Biochemist: The target is a DUF3303 family protein from a Saprospiraceae bacterium, possibly just one domain of it: MTFLVIEKFNKDKIKLLYQRLEKEGRLMPEGIEYISSWIDIDITTCYQIVKGANIGQIQEWLTRWAGFAEFEIIPVIDSATASKIVLSEESQELKFC

The starting binder is this nanobody: QVQLQESGGGLVQAGGSLRLSCAASGRTFSIYLMGWFRKAPGKEREFVAAIRWVKGTTYYADSVKGRFAFSRDNAKNTVYLQMNSLKPEDTAVYYCVAQTKIRAGVEDEDGYDYWGQGTQVTVSS

A model of the two together, with the target as the first chain:
Amino acid sequence: MTFLVIEKFNKDKIKLLYQRLEKEGRLMPEGIEYISSWIDIDITTCYQIVKGANIGQIQEWLTRWAGFAEFEIIPVIDSATASKIVLSEESQELKFC
Amino acid sequence: QVQLQESGGGLVQAGGSLRLSCAASGRTFSIYLMGWFRKAPGKEREFVAAIRWVKGTTYYADSVKGRFAFSRDNAKNTVYLQMNSLKPEDTAVYYCVAQTKIRAGVEDEDGYDYWGQGTQVTVSS
Repeated sequence: MTFLVIEKFNKDKIKLLYQRLEKEGRLMPEGIEYISSWIDIDITTCYQIVKGANIGQIQEWLTRWAGFAEFEIIPVIDSATASKIVLSEESQELKFC
Repeated sequence: QVQLQESGGGLVQAGGSLRLSCAASGRTFSIYLMGWFRKAPGKEREFVAAIRWVKGTTYYADSVKGRFAFSRDNAKNTVYLQMNSLKPEDTAVYYCVAQTKIRAGVEDEDGYDYWGQGTQVTVSS
């Protein structure tokens, strides 16, 4: 499954977060795959895309970082998949018409 | 969004037991922690216990450790707080809480995004 992780930095810990990242990597458990990450221009929030088997794996990974940010985890699909779901089903079977 | 419904409060004699229940509904897949806080008259709200929703790891305040046991039934989206060896100082309104955004500090009330209405527990001497 693919997850969007929204990471609101603790502003007092941003430098420490990036120092740890440089030294130790993302500290991902086995089975989590990094895809991409994007930071807002003011460096307050990271939007990270990862793959994992379930939300519990993602939660376990993020506990290793809990002092540096707060984290929200959102299951997501890519745009092509969303398009296939919306366009390939009858409008009454698809509640998003 | 997550909704929480407590039950199981009541009046009990000191040394007795009660079991609190909290049923979660809505986007329960997003829950990281479930927990209990309590508020006694004239006191600040205090942490009682928490449980990792998926992993099942439990956390207890020192004042209840060994007397209270927190468990979950994920098939029913429900958590239970078994309260044994109750004391008059356990008298409080007990609030079920849920955390959906992961933060440091299990015992910080500001870390919990959703709160139930509360259930009264009264322990008579």

How does it sit?

Structural biologist: Every structure and effect here is a prediction, with no measurement behind it. Numbering runs sequentially along each chain, without an antibody scheme.

In the binder's CDR1 loop, Phe29 rests on target Pro75, Ile31 makes a backbone hydrogen bond to target Gln59, and Tyr32 lies against that glutamine and target Thr63. In CDR2, Val54 covers target Gly56, while Arg52 and Lys55 form salt bridges with target Glu60. In CDR3, Ile102 nestles among target Gln59, Leu62 and Phe71, hydrogen-bonding backbone to backbone with the phenylalanine. Its neighbours Lys101, Arg103 and Ala104 meet target Glu72, Glu70 and Ala66, respectively.

Biochemist: The first step makes the binder edits S30D, Y32M and I102V. What happens?

Structural biologist: Ser30 only grazes target Ile55, whereas Tyr32 lies on the target helix and Ile102 spans helix and strand. The variant is expected to be a far weaker binder. It has no reliable placement, so the contacts cannot say which edit is responsible.

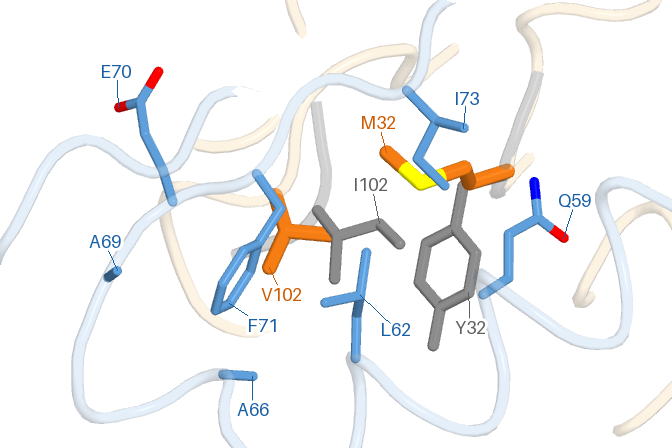
I102V and Y32M overlaid on the earlier pose near target Gln59, Leu62 and Phe71, with old side chains gray, new ones orange and target residues blue. In every panel, a dashed line is a polar contact in that particular model; the text counts only contacts that most of the models share.

Biochemist: What about I102M, R103I and A104I?

Structural biologist: Ile102 holds target Phe71, Arg103 pairs with target Glu70, and Ala104 touches target Ala66. Together the edits are predicted to be severely deleterious, and no convincing complex emerges. Losing a salt bridge while crowding the alanine's site could explain it.

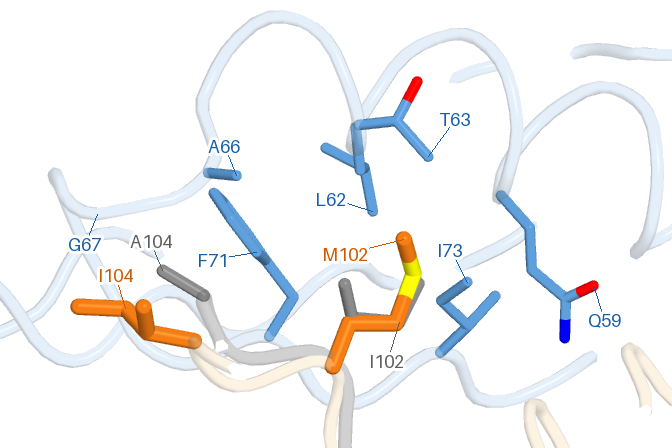
I102M and A104I beside target Leu62, Ala66 and Phe71.

Biochemist: And F29Y alone?

Structural biologist: Phe29 lies against target Pro75. This edit is predicted to be beneficial and is carried forward. Tyrosine keeps the ring on the proline, a favorable pairing, and adds a hydroxyl. No new contact appears to account for the gain.

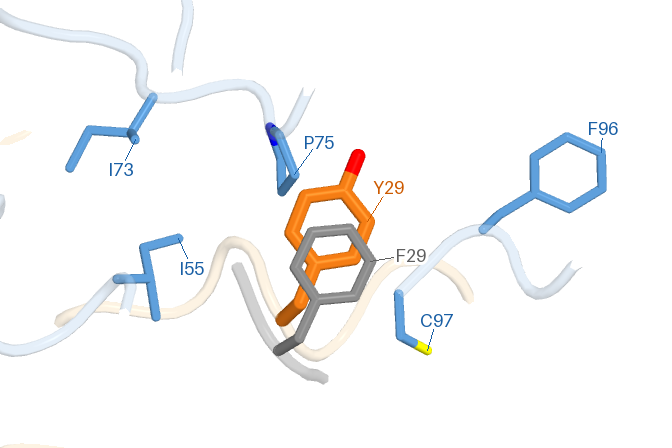
F29Y near target Ile55, Ile73 and Pro75.

Biochemist: How do K55V, R103P and A104V fare on that background?

Structural biologist: Here Lys55 just brushes target Glu60, Arg103 bridges to target Glu70, and Ala104 rests on target Ala66. The combination is predicted to be very harmful. Its placement is uncertain, but proline removes a charge and may distort the backbone of CDR3.

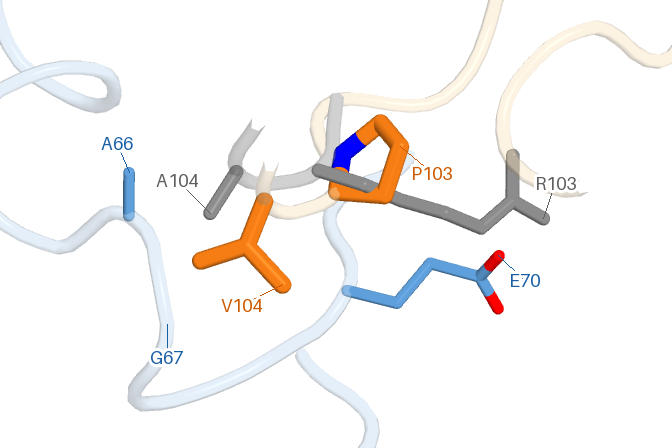
A104V and R103P near target Ala66, Gly67 and Glu70.

Biochemist: Next come Y29E, K55Q and K101E.

Structural biologist: Tyr29 covers target Pro75, Lys55 skims target Glu60, and Lys101 touches target Glu72, close to the like charge of target Lys8. This is expected to be a much weaker binder, with no dependable pose. A ring is lost, and the added negative charge probably suits this glutamate-rich surface poorly.

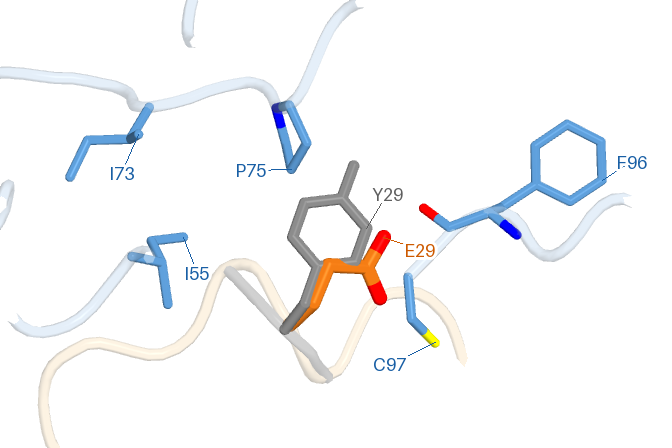
Y29E overlaid on the earlier pose near target Ile55 and Pro75.

Biochemist: What do S30Y and I102V do?

Structural biologist: Ser30 has no lasting contact, and Ile102 sits among target Gln59, Leu62 and Phe71. The pair is predicted to be helpful, so both edits join F29Y. Tyr30 reaches target Pro75, while Val102 keeps the isoleucine's contacts, including the backbone bond, and adds target Thr63. Tyr29 now leans on target Ile55, and Lys101 trades target Glu72 for a salt bridge with target Glu70. The loops may settle more snugly, though neither edit can take sole credit.

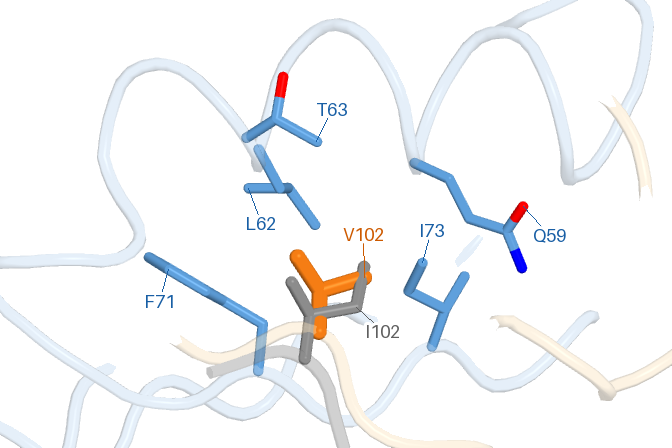
I102V among target Gln59, Leu62, Thr63 and Phe71.

Biochemist: Then Y29W, I31N and V102A?

Structural biologist: Tyr29 now lies against target Ile55 and Pro75 and hydrogen-bonds to the isoleucine's backbone. Ile31 bonds to target Gln59, and Val102 sits between helix and strand. The step is predicted to be strongly deleterious, leaving no trustworthy pose. Tryptophan may be too large for its site, and alanine too small.

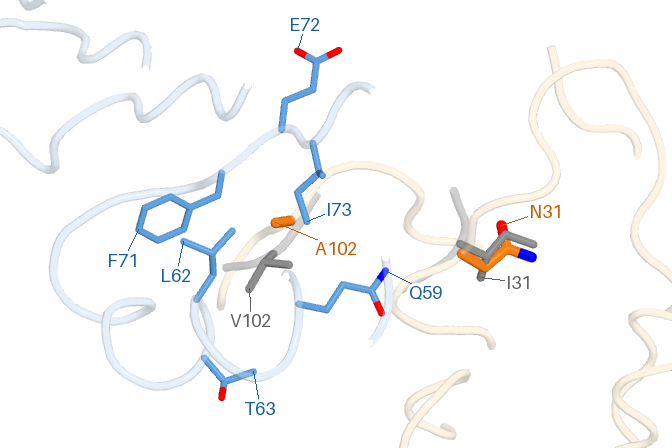
V102A and I31N overlaid on the earlier pose near target Gln59, Leu62 and Phe71.

Biochemist: What about D110E?

Structural biologist: Asp110 is in CDR3 but makes no persistent contact with the target. The edit is predicted to be neutral and is not kept. Glutamate finds no partner either, which probably explains the indifference, although binder Lys101 is no longer close to target Lys8.

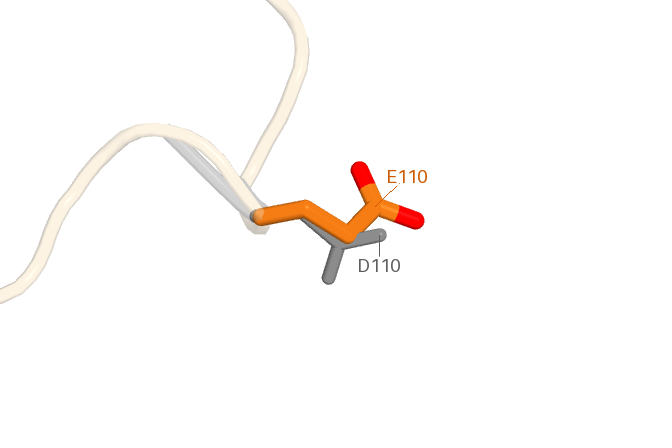
D110E, with no target residue near enough to be drawn.

Biochemist: How about Y29I, V102F and A104I?

Structural biologist: Tyr29 engages target Ile55 and Pro75, Val102 lies by target Leu62 and Phe71, and Ala104 touches target Ala66 and bonds to its backbone. A far weaker binder is expected. It cannot be placed with confidence, but the extra bulk might push CDR3 beyond the reach of its backbone hydrogen bonds.

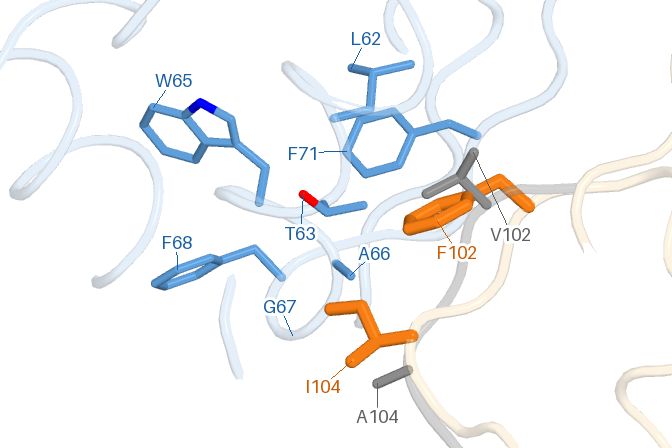
V102F and A104I overlaid on the earlier pose near target Leu62, Ala66 and Phe71.

Biochemist: And Y29P, V102R and R103G?

Structural biologist: Tyr29 and Val102 have those same partners, and Arg103 lies along target Glu70. These edits are predicted to be highly harmful, and the pose is unresolved. Arginine would bring charge into a largely nonpolar site, while proline and glycine could reshape their loops.

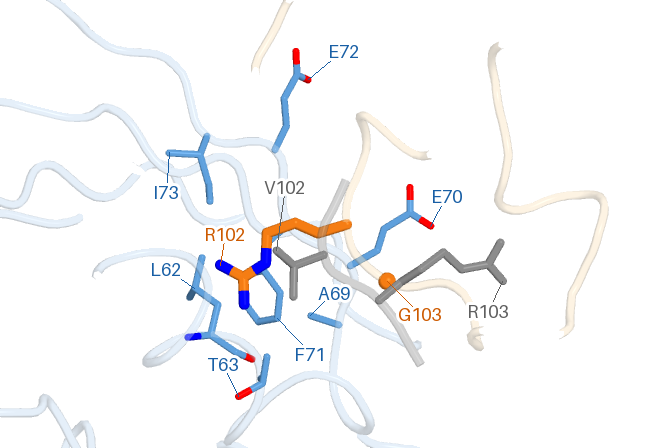
V102R and R103G overlaid on the earlier pose near target Leu62, Glu70 and Phe71.

Biochemist: What follows from Y30F, Y32F and V54P?

Structural biologist: Tyr30 touches target Pro75, Tyr32 target Gln59 and Thr63, and Val54 target Gly56. The result is expected to be a much weaker binder, without a credible pose. Proline may bend CDR2 unfavorably, but its effect cannot be separated from the loss of the hydroxyls.

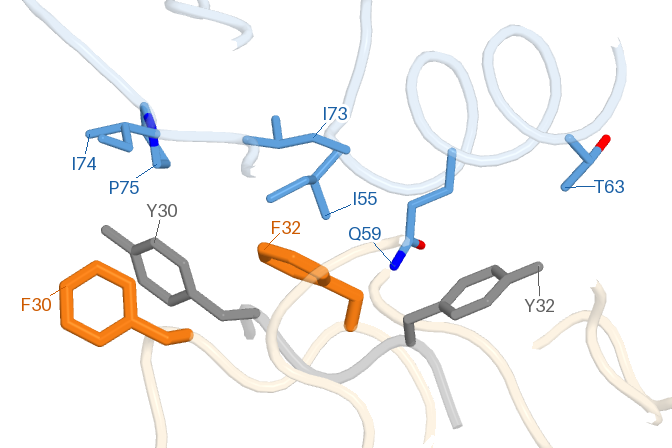
Y32F and Y30F near target Gln59, Thr63 and Pro75.

Biochemist: Take Y29H with R52I.

Structural biologist: Tyr29 holds target Ile55 and Pro75, and Arg52 forms a salt bridge with target Glu60. This pair is predicted to be deleterious. His29 scarcely reaches target Ile55, and Ile52 has no stable partner. Ile31 loses its bond to target Gln59, and Val102 leaves target Thr63. Binder Tyr30 and Val54 pick up contacts, apparently too little to compensate.

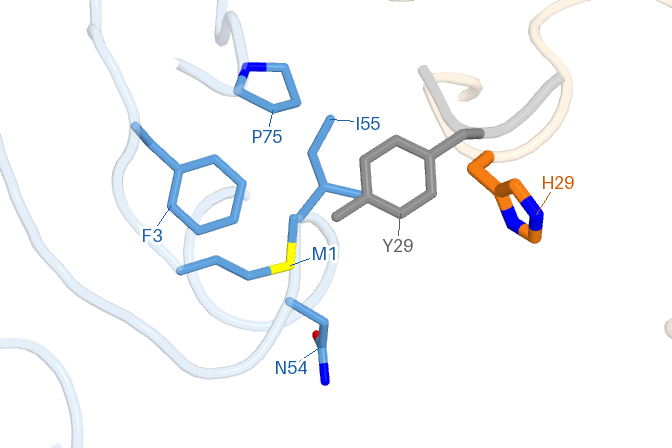
Y29H near target Asn54, Ile55 and Pro75.

Biochemist: What of Y30R and K101R?

Structural biologist: Tyr30 rests on target Pro75, while Lys101 pairs with target Glu70 and touches target Phe71. The edits are predicted to be harmless but bring no gain, so the best design so far stands. Arg101 preserves the salt bridge, and Arg30 lightly brushes the target's helix and strand. A new hydrogen bond from binder Thr100 to target Glu72 may offset lost packing, including that of binder Tyr29 on target Ile55.

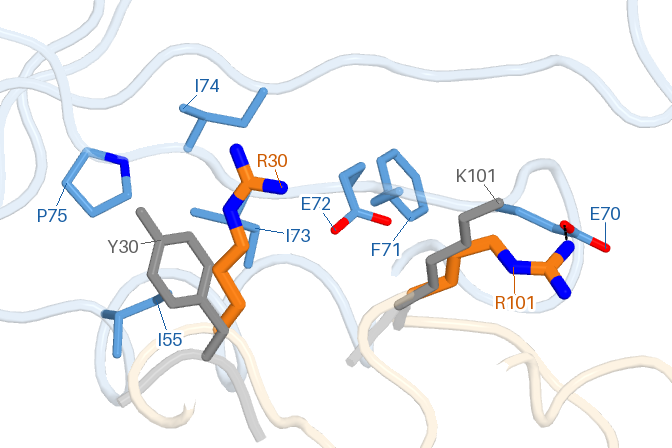
Y30R and K101R near target Glu70, Glu72 and Pro75.

Biochemist: And Y30F, Y32V and K55P?

Structural biologist: Tyr30 meets target Pro75, Tyr32 spans target Gln59 and Thr63, and Lys55 pairs with target Glu60. This step is predicted to be very harmful. Phe30 keeps its contact, but Val32 reaches only the glutamine. Pro55 loses the glutamate, as does binder Arg52, and Val102 slips off target Gln59. The lost salt bridges and thinner packing on the helix are likely causes.

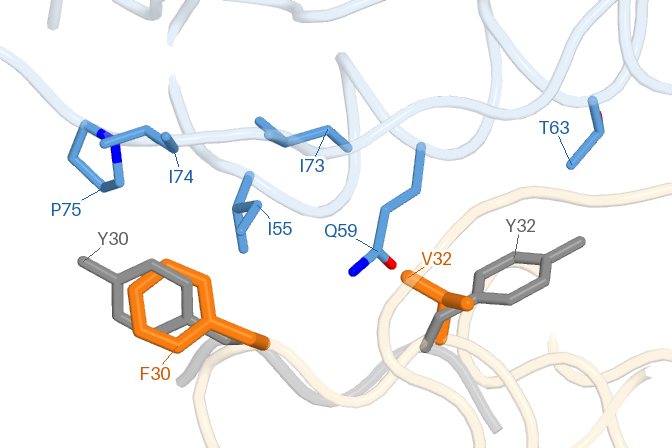
Y30F and Y32V near target Gln59, Thr63 and Pro75.

Biochemist: How does Y29G with K55V do?

Structural biologist: Tyr29 lies on target Ile55 and Pro75, and Lys55 bridges to target Glu60. The variant is expected to be a far weaker binder. No clear pose emerges, plausibly because glycine offers no ring and valine no charge.

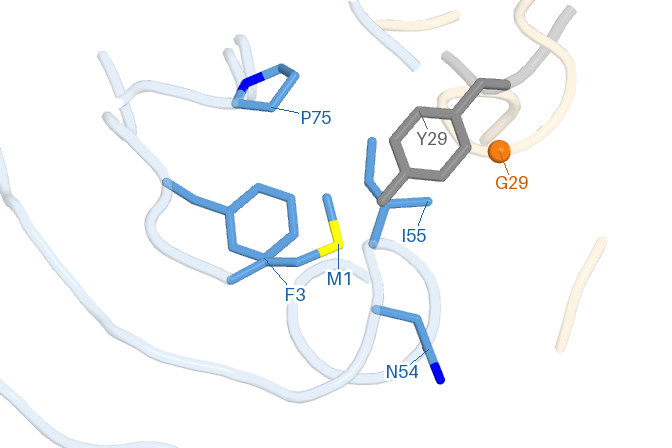
Y29G near target Phe3, Ile55 and Pro75.

Biochemist: What about Y32F, V54N and Q99R?

Structural biologist: Tyr32 lies across target Gln59 and Thr63, Val54 covers target Gly56, and Gln99 has no regular partner on the target. This is expected to be a stronger binder, and all three edits are kept. Phe32 retains the ring's packing, and Asn54 stays on the glycine while adding a hydrogen bond to target Gln59. Arg99 makes no lasting contact, and Lys101 is no longer near target Lys8. The new bond is a plausible contributor, though no edit is isolated.

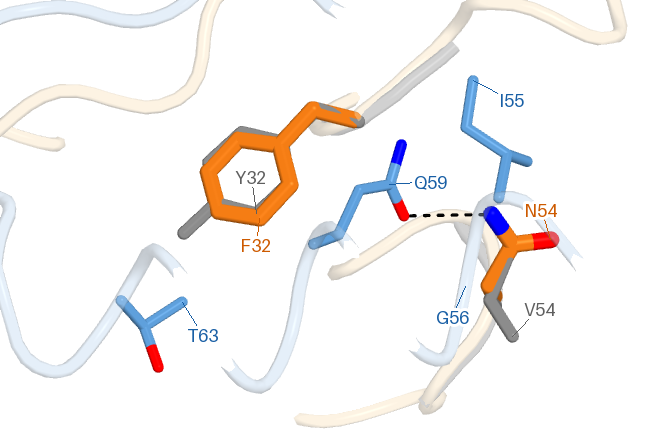
Y32F and V54N beside target Gly56, Gln59 and Thr63.

Biochemist: Then Y29V, I31D and K55R?

Structural biologist: Tyr29 still engages target Ile55 and Pro75, Ile31 bonds to target Gln59, and Lys55 lies against target Glu60 in a salt bridge. The set is predicted to be severely deleterious, with no reliable placement. Valine lacks tyrosine's reach and hydroxyl, and aspartate may be repelled by the acidic surface.

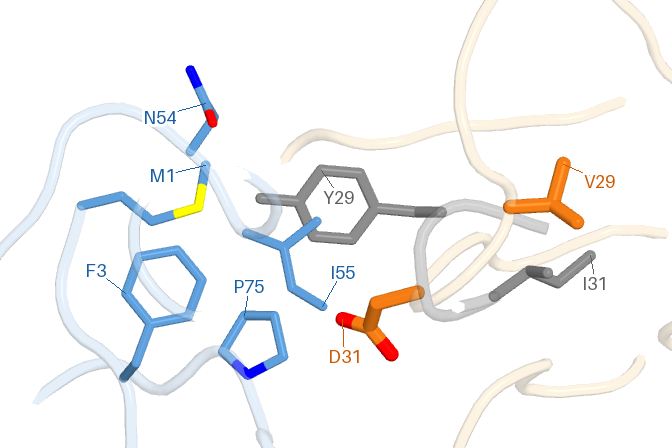
Y29V and I31D, with target Asn54, Ile55 and Pro75.

Biochemist: And Y29H with R52L?

Structural biologist: Tyr29 has the same partners, and Arg52 pairs with target Glu60. A much weaker binder is expected. His29 only skims target Ile55, although Tyr30 moves onto it. Leu52 finds no steady partner, Lys55 also loses target Glu60, and binder Asn54 leaves target Gly56, suggesting that CDR2 loosens as a whole.

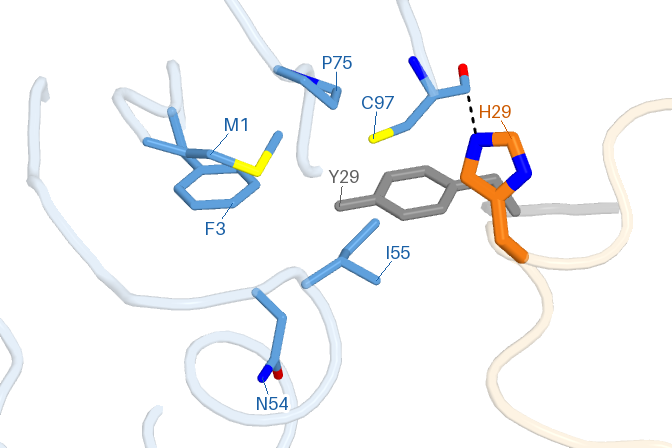
Y29H near target Phe3, Ile55 and Pro75.

Biochemist: Which design is best overall?

Structural biologist: The one carrying F29Y, S30Y, Y32F, V54N, Q99R and I102V. It is expected to be a far stronger binder than the start, with moderate confidence in the modelled interface. Its sequence is: QVQLQESGGGLVQAGGSLRLSCAASGRTYYIFLMGWFRKAPGKEREFVAAIRWNKGTTYYADSVKGRFAFSRDNAKNTVYLQMNSLKPEDTAVYYCVARTKVRAGVEDEDGYDYWGQGTQVTVSS

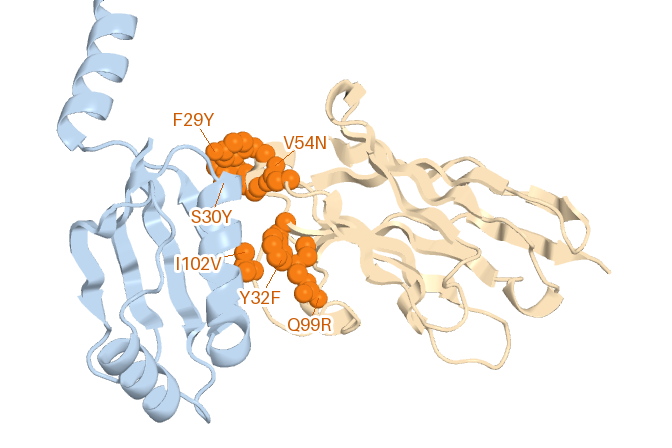
The whole final complex, with the target pale blue, the binder pale orange and side chains that differ from the start as orange spheres.

Biochemist: So what does this target want from a binder?

Structural biologist: The predictions favor an aromatic CDR1: tyrosine at 29 against target Ile55 and Pro75, and a ring at 32 over target Gln59 and Thr63. Tyrosine suits position 30, though arginine appears tolerated, and Ile31 supplies a backbone bond. In CDR2, they favor positive Arg52 and Lys55 facing target Glu60, with a small hydrogen-bonding residue such as asparagine at 54. In CDR3, they favor a compact, branched hydrophobic residue at 102 and alanine at 104, with their backbones bonded to target Phe71 and Ala66, and positive side chains at 101 and 103 for target Glu70.

They disfavor added acidic residues at the interface, prolines in the contact loops, removing the charges that face target Glu60, replacing binder Tyr29, and extra bulk at binder positions 102 and 104. Those warnings come from combined edits, so each is less certain for any single position.